The most distinctive residue at this site is an arginine that closes a strongly basic stretch, and the starting antibody surrounds it with aromatic and acidic side chains. The target is a Rhabditida mitochondrial NADPH:adrenodoxin oxidoreductase (assigned by orthology, and possibly just one domain), and the binder is an Fv. All structures and binding effects here are computed, not measured.

Target: MFELNSERLSLYCNVCLGRDVTYDELCKDYDAVVLAYGARRQKRLQIPNIQSKNVFSGGDFVSWYNAVPNMKAPNLDSNRAVIIGVGNVALDCCRILLSANSDRIIKSDMPTDILEHLSKSRINHVTIIGRRGPL

Starting Fv: VH: QVKLVESGGGVVQPGRSLRLSCEASGFTFSDYFMHWVRQAPGKGLEWVAVISDLGDTTYYADSVKGRFTISRDNSKNTVFMQMDSLRAEDTAVYYCHRENDEDEGDGDYWGQGTLVTVSS VL: DIQMTQSPSTLSASVGDRVTITCRASQSIRSELAWYQQKAGKAPKLLIYKASSLQSGVPSRFSGSGSETDFTLTISSLQPDDVATYYCQQRYSNHDTFGQGTKVEIK

The predicted pose of the binder on its target:
């Protein structure tokens, strides 16, 4: 298992959902769960596809803040988030969640409604869990 | 310049064994599930097996289950298929295949294939 | 295993014609269907994934539609370069079953 930690970010590599940690354990320890490991990988690795109001797709989140039409705004009224996956989608989600209230995001070219939703985010810590390291 | 190169095909008698290899380059091999797909002469495509990125999860077509074993060595960027108890109906070109990642939209890549002929 | 049945088995058409190939799954596969093109002596080439998503570098005259059990590959204006055998593949189960193929020829 590989670890990288800071005040607002923790990274755990070589950790498999459903083998090394359960979804129930993650929901117990975290307020929000971001699924960023692709639907086909999830199915083939027999990872549960759990639906609840504080679980959301990383792909849908990325599409939403990129103003893709007909995307539902995610619920960001949570303090501690875990992202499952280490691909580009997972890292993009992590970057946006950790900088949602930053001057860089506020002054960006994002649409005003997206910026307003991000400004209300209560997420203050993100943990990334993946089967393999980023890259 | 993703590249997949199969080897290990040949002519063998029924009941014998053969081991296929596929060497990969041009991408991070350990990030991808790998497949074997075969095509009998003049026939359609038949999916044979898949192995997960870490090698810990495998699935097989019913036609080969119990006789074929897919494996990988991520330190050598190589996927293998051990084929035991070969039958005439296993005669085919065997392709190594890296499926596109539907979420990332990356490429779908195939080797040129290696011919396995099972005849008495 | 999920059975994939393609129709027709062989299709002859003129350059410029609209060509339609169908694929039926023995059970619902939602939208987890891919289309491949294979020219003689070559490895297959992915055209469409997730029923309707066009793979990078594939001409826009190719399109896919359908869901659940019934799927269609359409070539809006057939070109000589499109002579090939076309396969559907379900990606819904852990056994990625192919259809039997459709051979497309120019009249």
């Amino acid at each position: 298992m590989f670890e990288l930690n800071s005040e607002r970010l923790s990274l755990y590599c070589n950790v498999c959902l459903g083998r090394d940690v359960t979804y129930d354990e993650l929901c117990k320890d975290y307020d929000a769960v971001v699924l960023a490991y692709g639907a086909r990988r999830q199915k083939r690795l027999q990872i549960p596809n759990i639906q609840s109001k504080n679980v959301f797709s990383g792909g849908d989140f990325v599409s939403w803040y990129n103003a893709v039409p007909n995307m539902k705004a995610p619920n960001l009224d949570s303090n501690r988030a875990v992202i499952i996956g280490v691909g580009n989608v997972a890292l993009d989600c992590c970057r946006i969640l950790l900088s949602a209230n930053s001057d860089r995001i506020i002054k960006s070219d994002m649409p005003t409604d997206i910026l307003e939703h991000l400004s209300k985010s209560r997420i203050n810590h993100v943990t990334i869990i993946g089967r393999r390291g980023p890259l | 310049q993703v590249k997949l190169v199969e080897s290990g095909g040949g002519v063998v008698q029924p009941g014998r064994s053969l081991r296929l290899s596929c060497e990969a380059s041009g991408f991070t091999f350990s990030d991808y599930f790998m497949h074997w797909v075969r095509q009998a002469p003049g026939k359609g495509l038949e999916w044979v097996a898949v192995i997960s990125d870490l090698g810990d999860t495998t699935y097989y077509a019913d036609s080969v289950k119990g006789r074929f074993t897919i494996s990988r060595d991520n330190s050598k960027n190589t996927v293998f298929m051990q084929m035991d108890s070969l039958r005439a109906e296993d005669t085919a070109v065997y392709y190594c295949h890296r499926e596109n990642d539907e979420d990332e939209g990356d490429g779908d890549y195939w080797g040129q294939g290696t011919l396995v002929t099972v005849s008495s | 295993d999920i059975q994939m049945t393609q129709s027709p088995s062989t299709l002859s058409a003129s350059v410029g014609d609209r060509v339609t190939i169908t694929c039926r799954a023995s059970q619902s596969i939602r939208s987890e269907l891919a289309w491949y093109q294979q020219k003689a002596g070559k490895a297959p080439k992915l055209l469409i994934y997730k029923a309707s998503s066009l793979q990078s570098g594939v001409p826009s005259r190719f399109s896919g539609s359908g869901s659940e059990t019934d799927f269609t590959l359409t070539i809006s204006s057939l070109q000589p370069d499109d002579v090939a055998t076309y396969y559907c593949q379900q990606r819904y189960s852990n056994h990625d079953t192919f259809g039997q193929g459709t051979k497309v020829e120019i009249k």

Numbering is sequential along each chain. H: and L: mark the heavy and light chains, and unprefixed residues are the target's. That arginine is Arg44, with Arg40, Arg41 and Lys43 just before it. The starting Fv is the first lead.

## Variant 1

Together, H:Y59H, H:E99Y and L:D96Y are predicted to be detrimental to binding. In the lead, H:Glu99 and L:Asp96 both form salt bridges with Arg40 and Arg44, while H:Tyr59 hydrogen-bonds to Gln46 and the Arg44 backbone. The variant cannot be placed reliably, but removing acids from beside these arginines is a plausible cause.

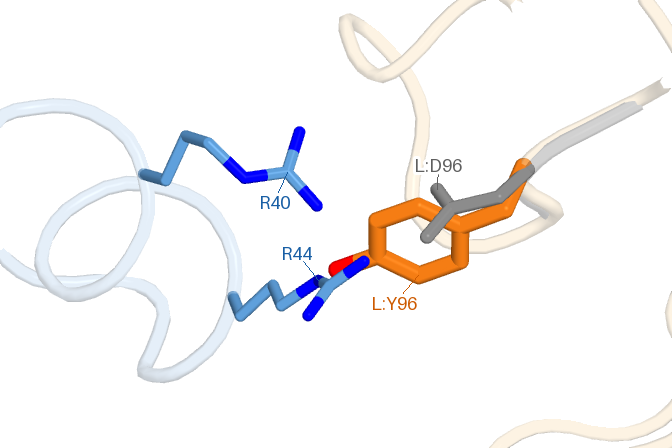
L:D96Y beside Arg40 and Arg44, with the old side chain gray, the new one orange and target residues blue. Each close-up shows one of several predicted models, with close polar atoms joined by dashes; the description keeps to bonds found in a majority of the models.

## Variant 2

With H:F33D, H:D103E and H:E104F, binding should strengthen. H:Asp33 replaces a ring's contacts with salt bridges to Arg41 and Arg44. Where H:Asp103 rested against Gly38, the longer H:Glu103 reaches Arg131 and the backbone of Val86 and Gly87. H:Phe104 turns a marginal position into one that lies against Val86 and Arg132.

The pose also shifts, so no single mutation gets the credit. All three carry forward as the current lead.

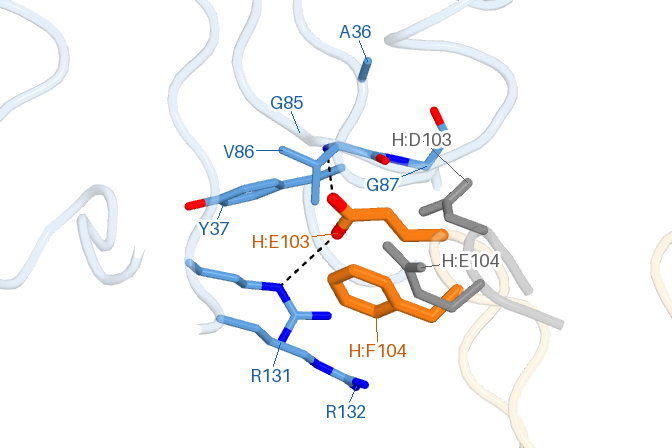
H:D103E and H:E104F near Val86, Gly87, Arg131 and Arg132.

## Variant 3

The predicted verdict on H:T57D, L:Y92A and L:D96G is much worse binding. H:Thr57 only grazes Arg44, but the other mutations remove L:Tyr92's ring from Lys43 and L:Asp96's salt bridge with Arg40. No dependable pose emerges. Losing the L:96 acid is a suspect shared with variant 1.

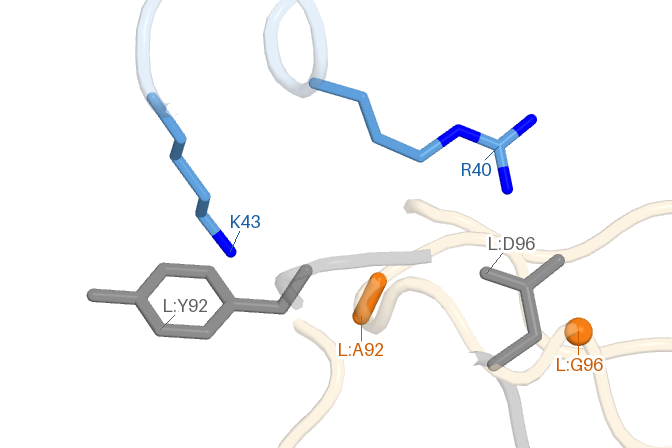
L:Y92A and L:D96G near Arg40 and Lys43.

## Variant 4

The computed outcome of H:T57N with L:N94Q is essentially no change. Both positions start at the fringe, and the new amides find backbone hydrogen bonds, H:Asn57 to Arg44 and L:Gln94 to Lys43. Meanwhile L:Tyr92 stops leaning on Lys43. Extra hydrogen bonds may only repay the cost of displacing water, and the lead stays.

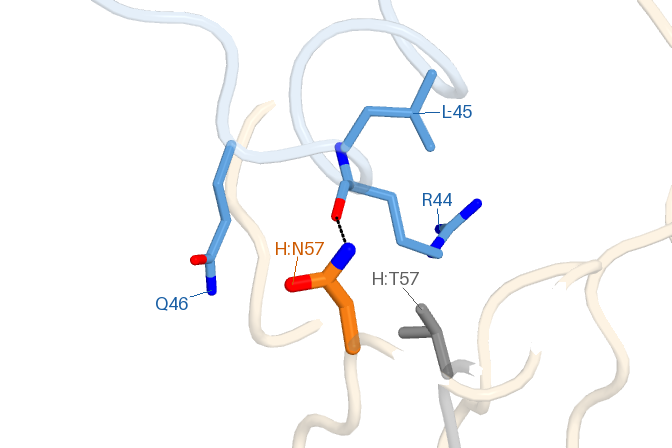
H:T57N beside Arg44, Leu45 and Gln46.

## Variant 5

H:T57N paired with L:R91G is expected to make the Fv bind better. L:Arg91 touches Arg40 but puts positive charge against positive charge. Glycine removes that repulsion, and its backbone bonds to Lys43. H:Asn57 hydrogen-bonds to Gln46 and the Arg44 backbone.

Since H:T57N brings no net gain in variant 4, charge relief is the likelier explanation, though it is not isolated. Both mutations join the lead.

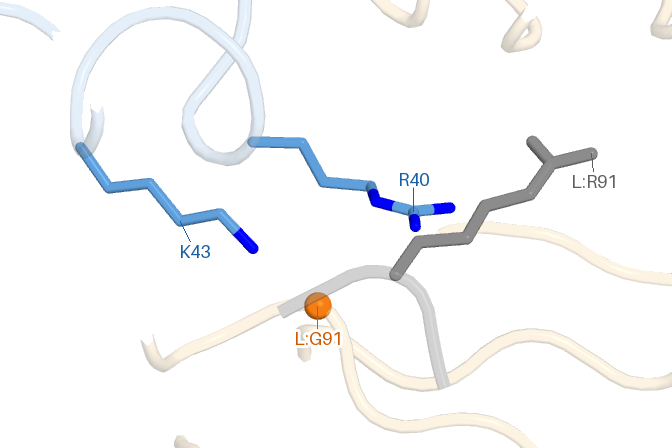
L:R91G beside Arg40 and Lys43.

## Variant 6

In the prediction, the H:N57Y, H:E103W and L:K50R variant looks far worse than the current lead. It gives up H:Asn57's hydrogen bonds and H:Glu103's hold on the Val86 and Gly87 backbone, while L:Lys50 hardly meets Val89. The pose is uncertain, but tryptophan seems a poor substitute for a carboxylate tucked against a loop.

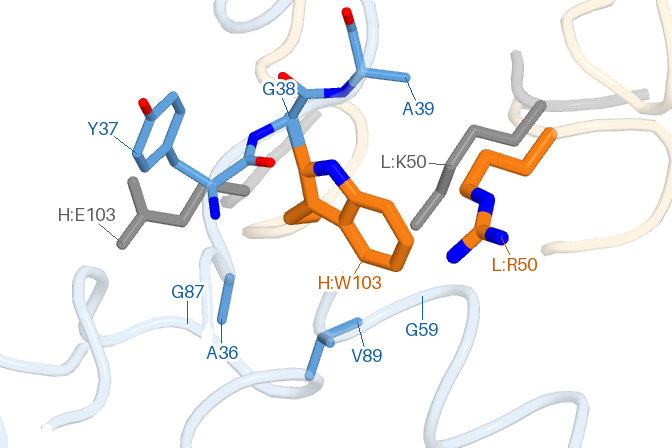
H:E103W and L:K50R near Tyr37, Gly87 and Val89.

## Variant 7

H:E103D plus L:S93P is predicted to be strongly detrimental. Aspartate keeps the charge but may fall short of the Val86 and Gly87 backbone. Proline could distort CDR-L3 where L:Ser93's backbone bonds to Lys43. Without a trustworthy pose, either could be responsible.

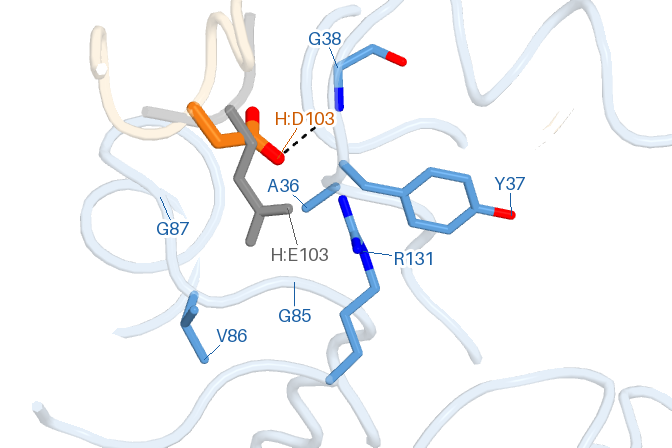
H:E103D near Tyr37, Gly85, Val86 and Gly87.

## Variant 8

When H:D53T, L:R30N and L:G91Q are applied, binding should weaken. H:Asp53's salt bridge to Arg41 goes, as does L:Arg30's to Asp60, and H:Asp33 also loses Arg41. L:Gln91 settles against Arg40, but that apparently cannot make up for the lost charge pairing.

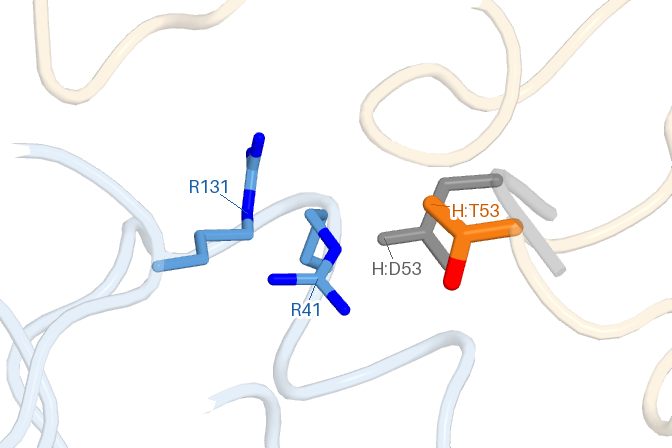
H:D53T near Arg41 and Arg131.

## Variant 9

For H:L54Y, H:E99D and L:G91D, the modelled verdict is worse binding. H:Leu54 fits against Cys16, Gly18 and Arg19, whereas tyrosine keeps only Arg19. The shorter H:Asp99 holds Arg40 but loses Arg44. L:Asp91 does add a salt bridge to Arg40, so fit and reach seem to matter as well as charge.

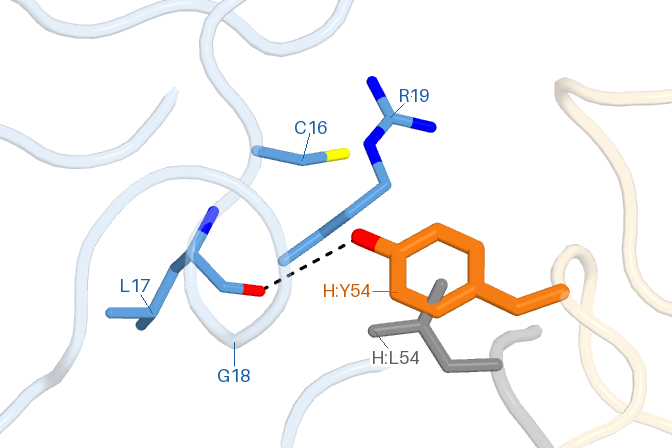
H:L54Y beside Cys16, Gly18 and Arg19.

## Variant 10

The predicted outcome of H:E103D, H:F104R and L:G91E is a large loss. H:Asp103 bonds to the Gly38 backbone instead of Val86 and Gly87, supporting the reach argument from variant 7. H:Arg104 abandons Val86 and brings a like charge up to Arg132. L:Glu91 pairs with Arg40 without rescuing the combination.

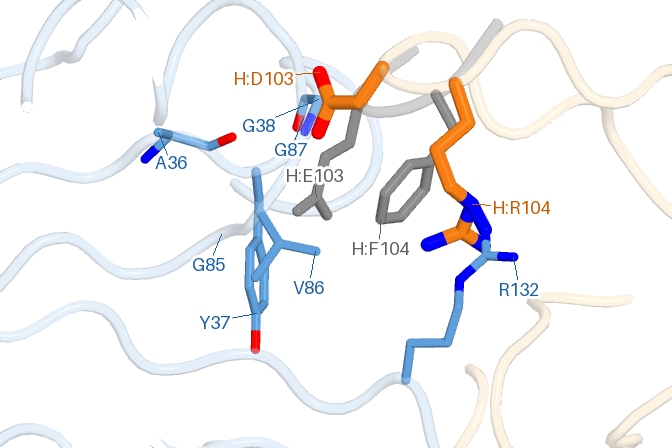
H:E103D and H:F104R near Gly38, Val86, Gly87 and Arg132.

## Variant 11

H:D33N with L:D96P is expected to make the Fv bind far worse. This removes the charges that pair H:Asp33 with Arg41 and Arg44, and L:Asp96 with Arg40, Lys43 and Arg44. No reliable pose results. Stripping acids from the basic stretch is the natural explanation, though proline may also disturb the loop.

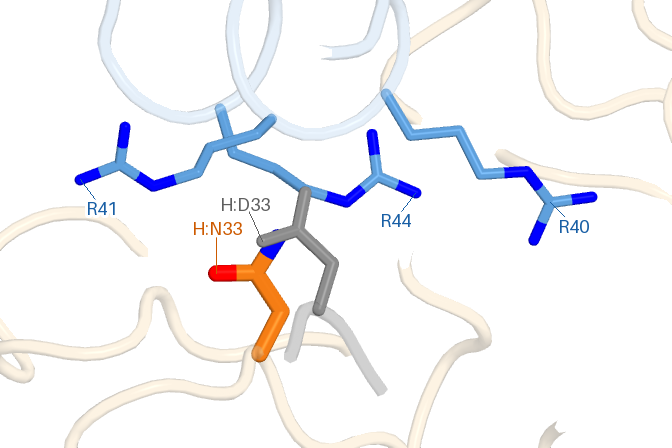
H:D33N near Arg40, Arg41 and Arg44.

## Variant 12

The L:G91W variant looks like a better binder than the current lead in the model. Tryptophan keeps the backbone bond to Lys43 and adds side-chain contact with Arg40. H:Glu102 also gains contacts with Gly38 and the Ala39 backbone, although L:Gln89 loses its bond to Arg40.

This is a lone mutation, so the credit is clear. A broad aromatic face probably suits the arginine, covering it without the original repulsion. L:Trp91 carries forward.

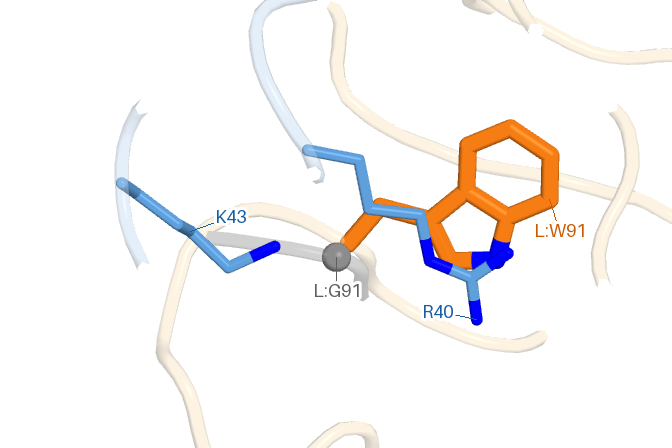
L:G91W beside Arg40 and Lys43.

## Variant 13

H:F104K and L:Y92F are together predicted to be detrimental. L:92 only brushes Lys43 with either ring, so suspicion falls on H:Lys104. Like the arginine in variant 10, it loses Val86 and puts positive charge beside Arg132.

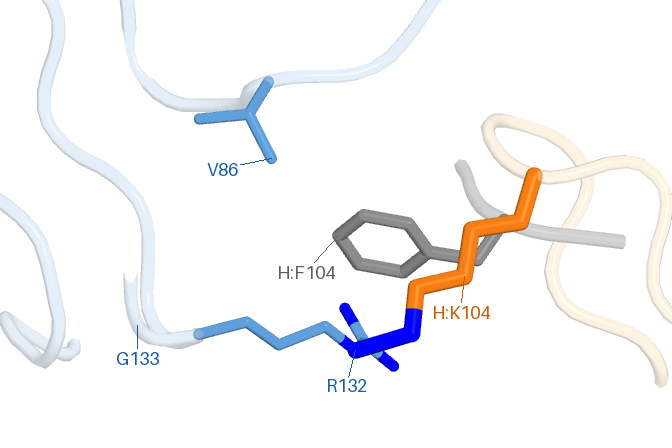
H:F104K near Val86 and Arg132.

## Variant 14

With H:N57L and L:R30L, binding should stay about the same. H:57 swaps its hydrogen bond to the Arg44 backbone for hydrophobic contact with Leu45. L:30 loses its salt bridge with Asp60, while H:Asp53 picks up Arg19 and Arg131. Either the lost contacts matter little or the gains offset them. The lead is unchanged.

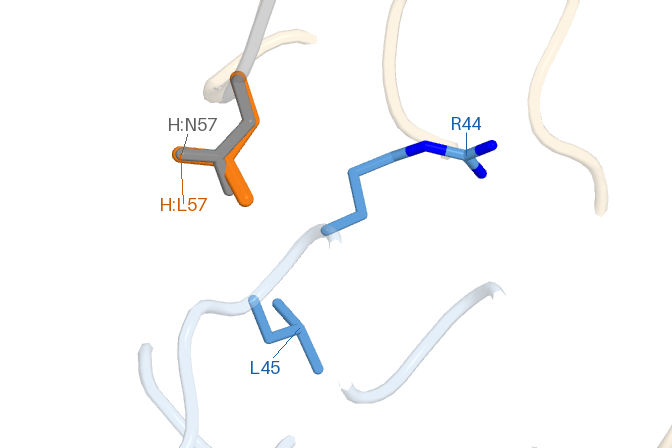
H:N57L beside Arg44 and Leu45.

## Variant 15

The computed verdict on H:E102Y alone is worse binding. H:Glu102 nestles against Gly38 and Arg40 and hydrogen-bonds to the backbone of Ala39 and Arg40. Tyrosine makes no lasting contact, and neighbouring H:Asp101 loses its salt bridges to Arg131 and Arg132. The glutamate probably helps position the whole loop.

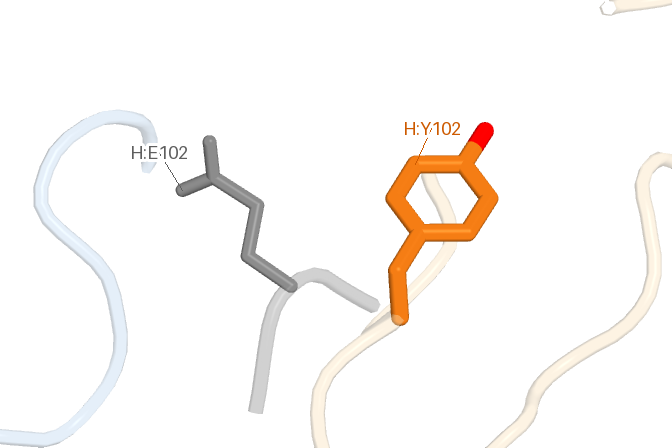
H:E102Y, with no target residue close enough to be drawn.

## Variant 16

The expected outcome of H:D31Y with H:E102I is a loss. H:Tyr31 trades a salt bridge with Arg131 for hydrogen bonds to Asn14 and the Arg131 backbone, and lies against Arg131 and Arg132. However, H:Ile102 disengages, and H:Glu103 loses Tyr37, Gly85 and Val86. Given variant 15, losing H:Glu102 may be enough to explain this, leaving the value of H:Tyr31 unknown.

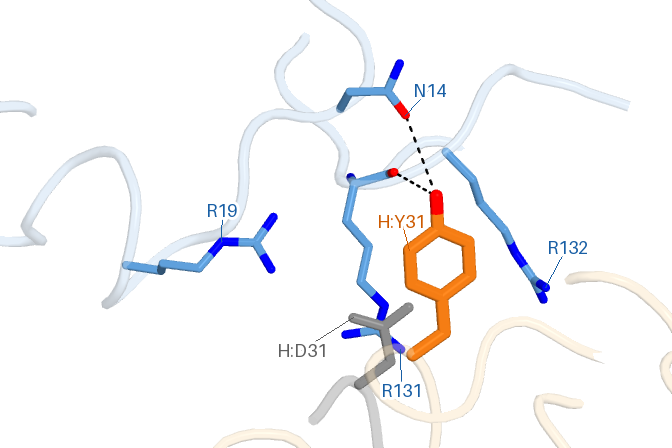
H:D31Y near Asn14, Arg131 and Arg132.

## What the target wants

The best design is variant 12, which differs from the start by H:F33D, H:T57N, H:D103E, H:E104F and L:R91W. It is predicted to bind far better than the starting Fv, with moderate confidence in the modelled interface.

Final Fv: VH: QVKLVESGGGVVQPGRSLRLSCEASGFTFSDYDMHWVRQAPGKGLEWVAVISDLGDNTYYADSVKGRFTISRDNSKNTVFMQMDSLRAEDTAVYYCHRENDEEFGDGDYWGQGTLVTVSS VL: DIQMTQSPSTLSASVGDRVTITCRASQSIRSELAWYQQKAGKAPKLLIYKASSLQSGVPSRFSGSGSETDFTLTISSLQPDDVATYYCQQWYSNHDTFGQGTKVEIK

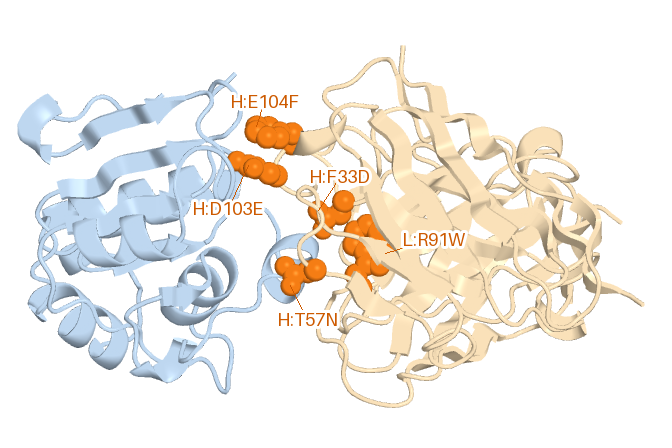
The final complex, with the target pale blue, the binder pale orange and side chains that differ from the start as orange spheres.

The predictions favor acids around Arg40, Arg41 and Arg44, supplied by H:Asp33, H:Asp53, H:Glu99 and L:Asp96. H:Asp31, H:Asp101 and H:Asp106 similarly meet the Arg131 and Arg132 patch, though their importance is less tested. Backbone recognition calls for glutamates at H:102 and H:103, reaching Ala39 and Arg40 in one case and Val86 and Gly87 in the other.

Aromatics are favored at L:91, with tryptophan against Arg40, and at H:104, with phenylalanine against Val86 and Arg132. H:57 appears to accept either an amide or leucine.

The predictions argue against positive charge at L:91 or H:104, neutralizing the central acids, shortening the CDR-H3 glutamates, and putting bulky or hydrophobic residues at H:102 or H:103. Only L:G91W and H:E102Y are tested alone, so the other preferences are inferences from combinations.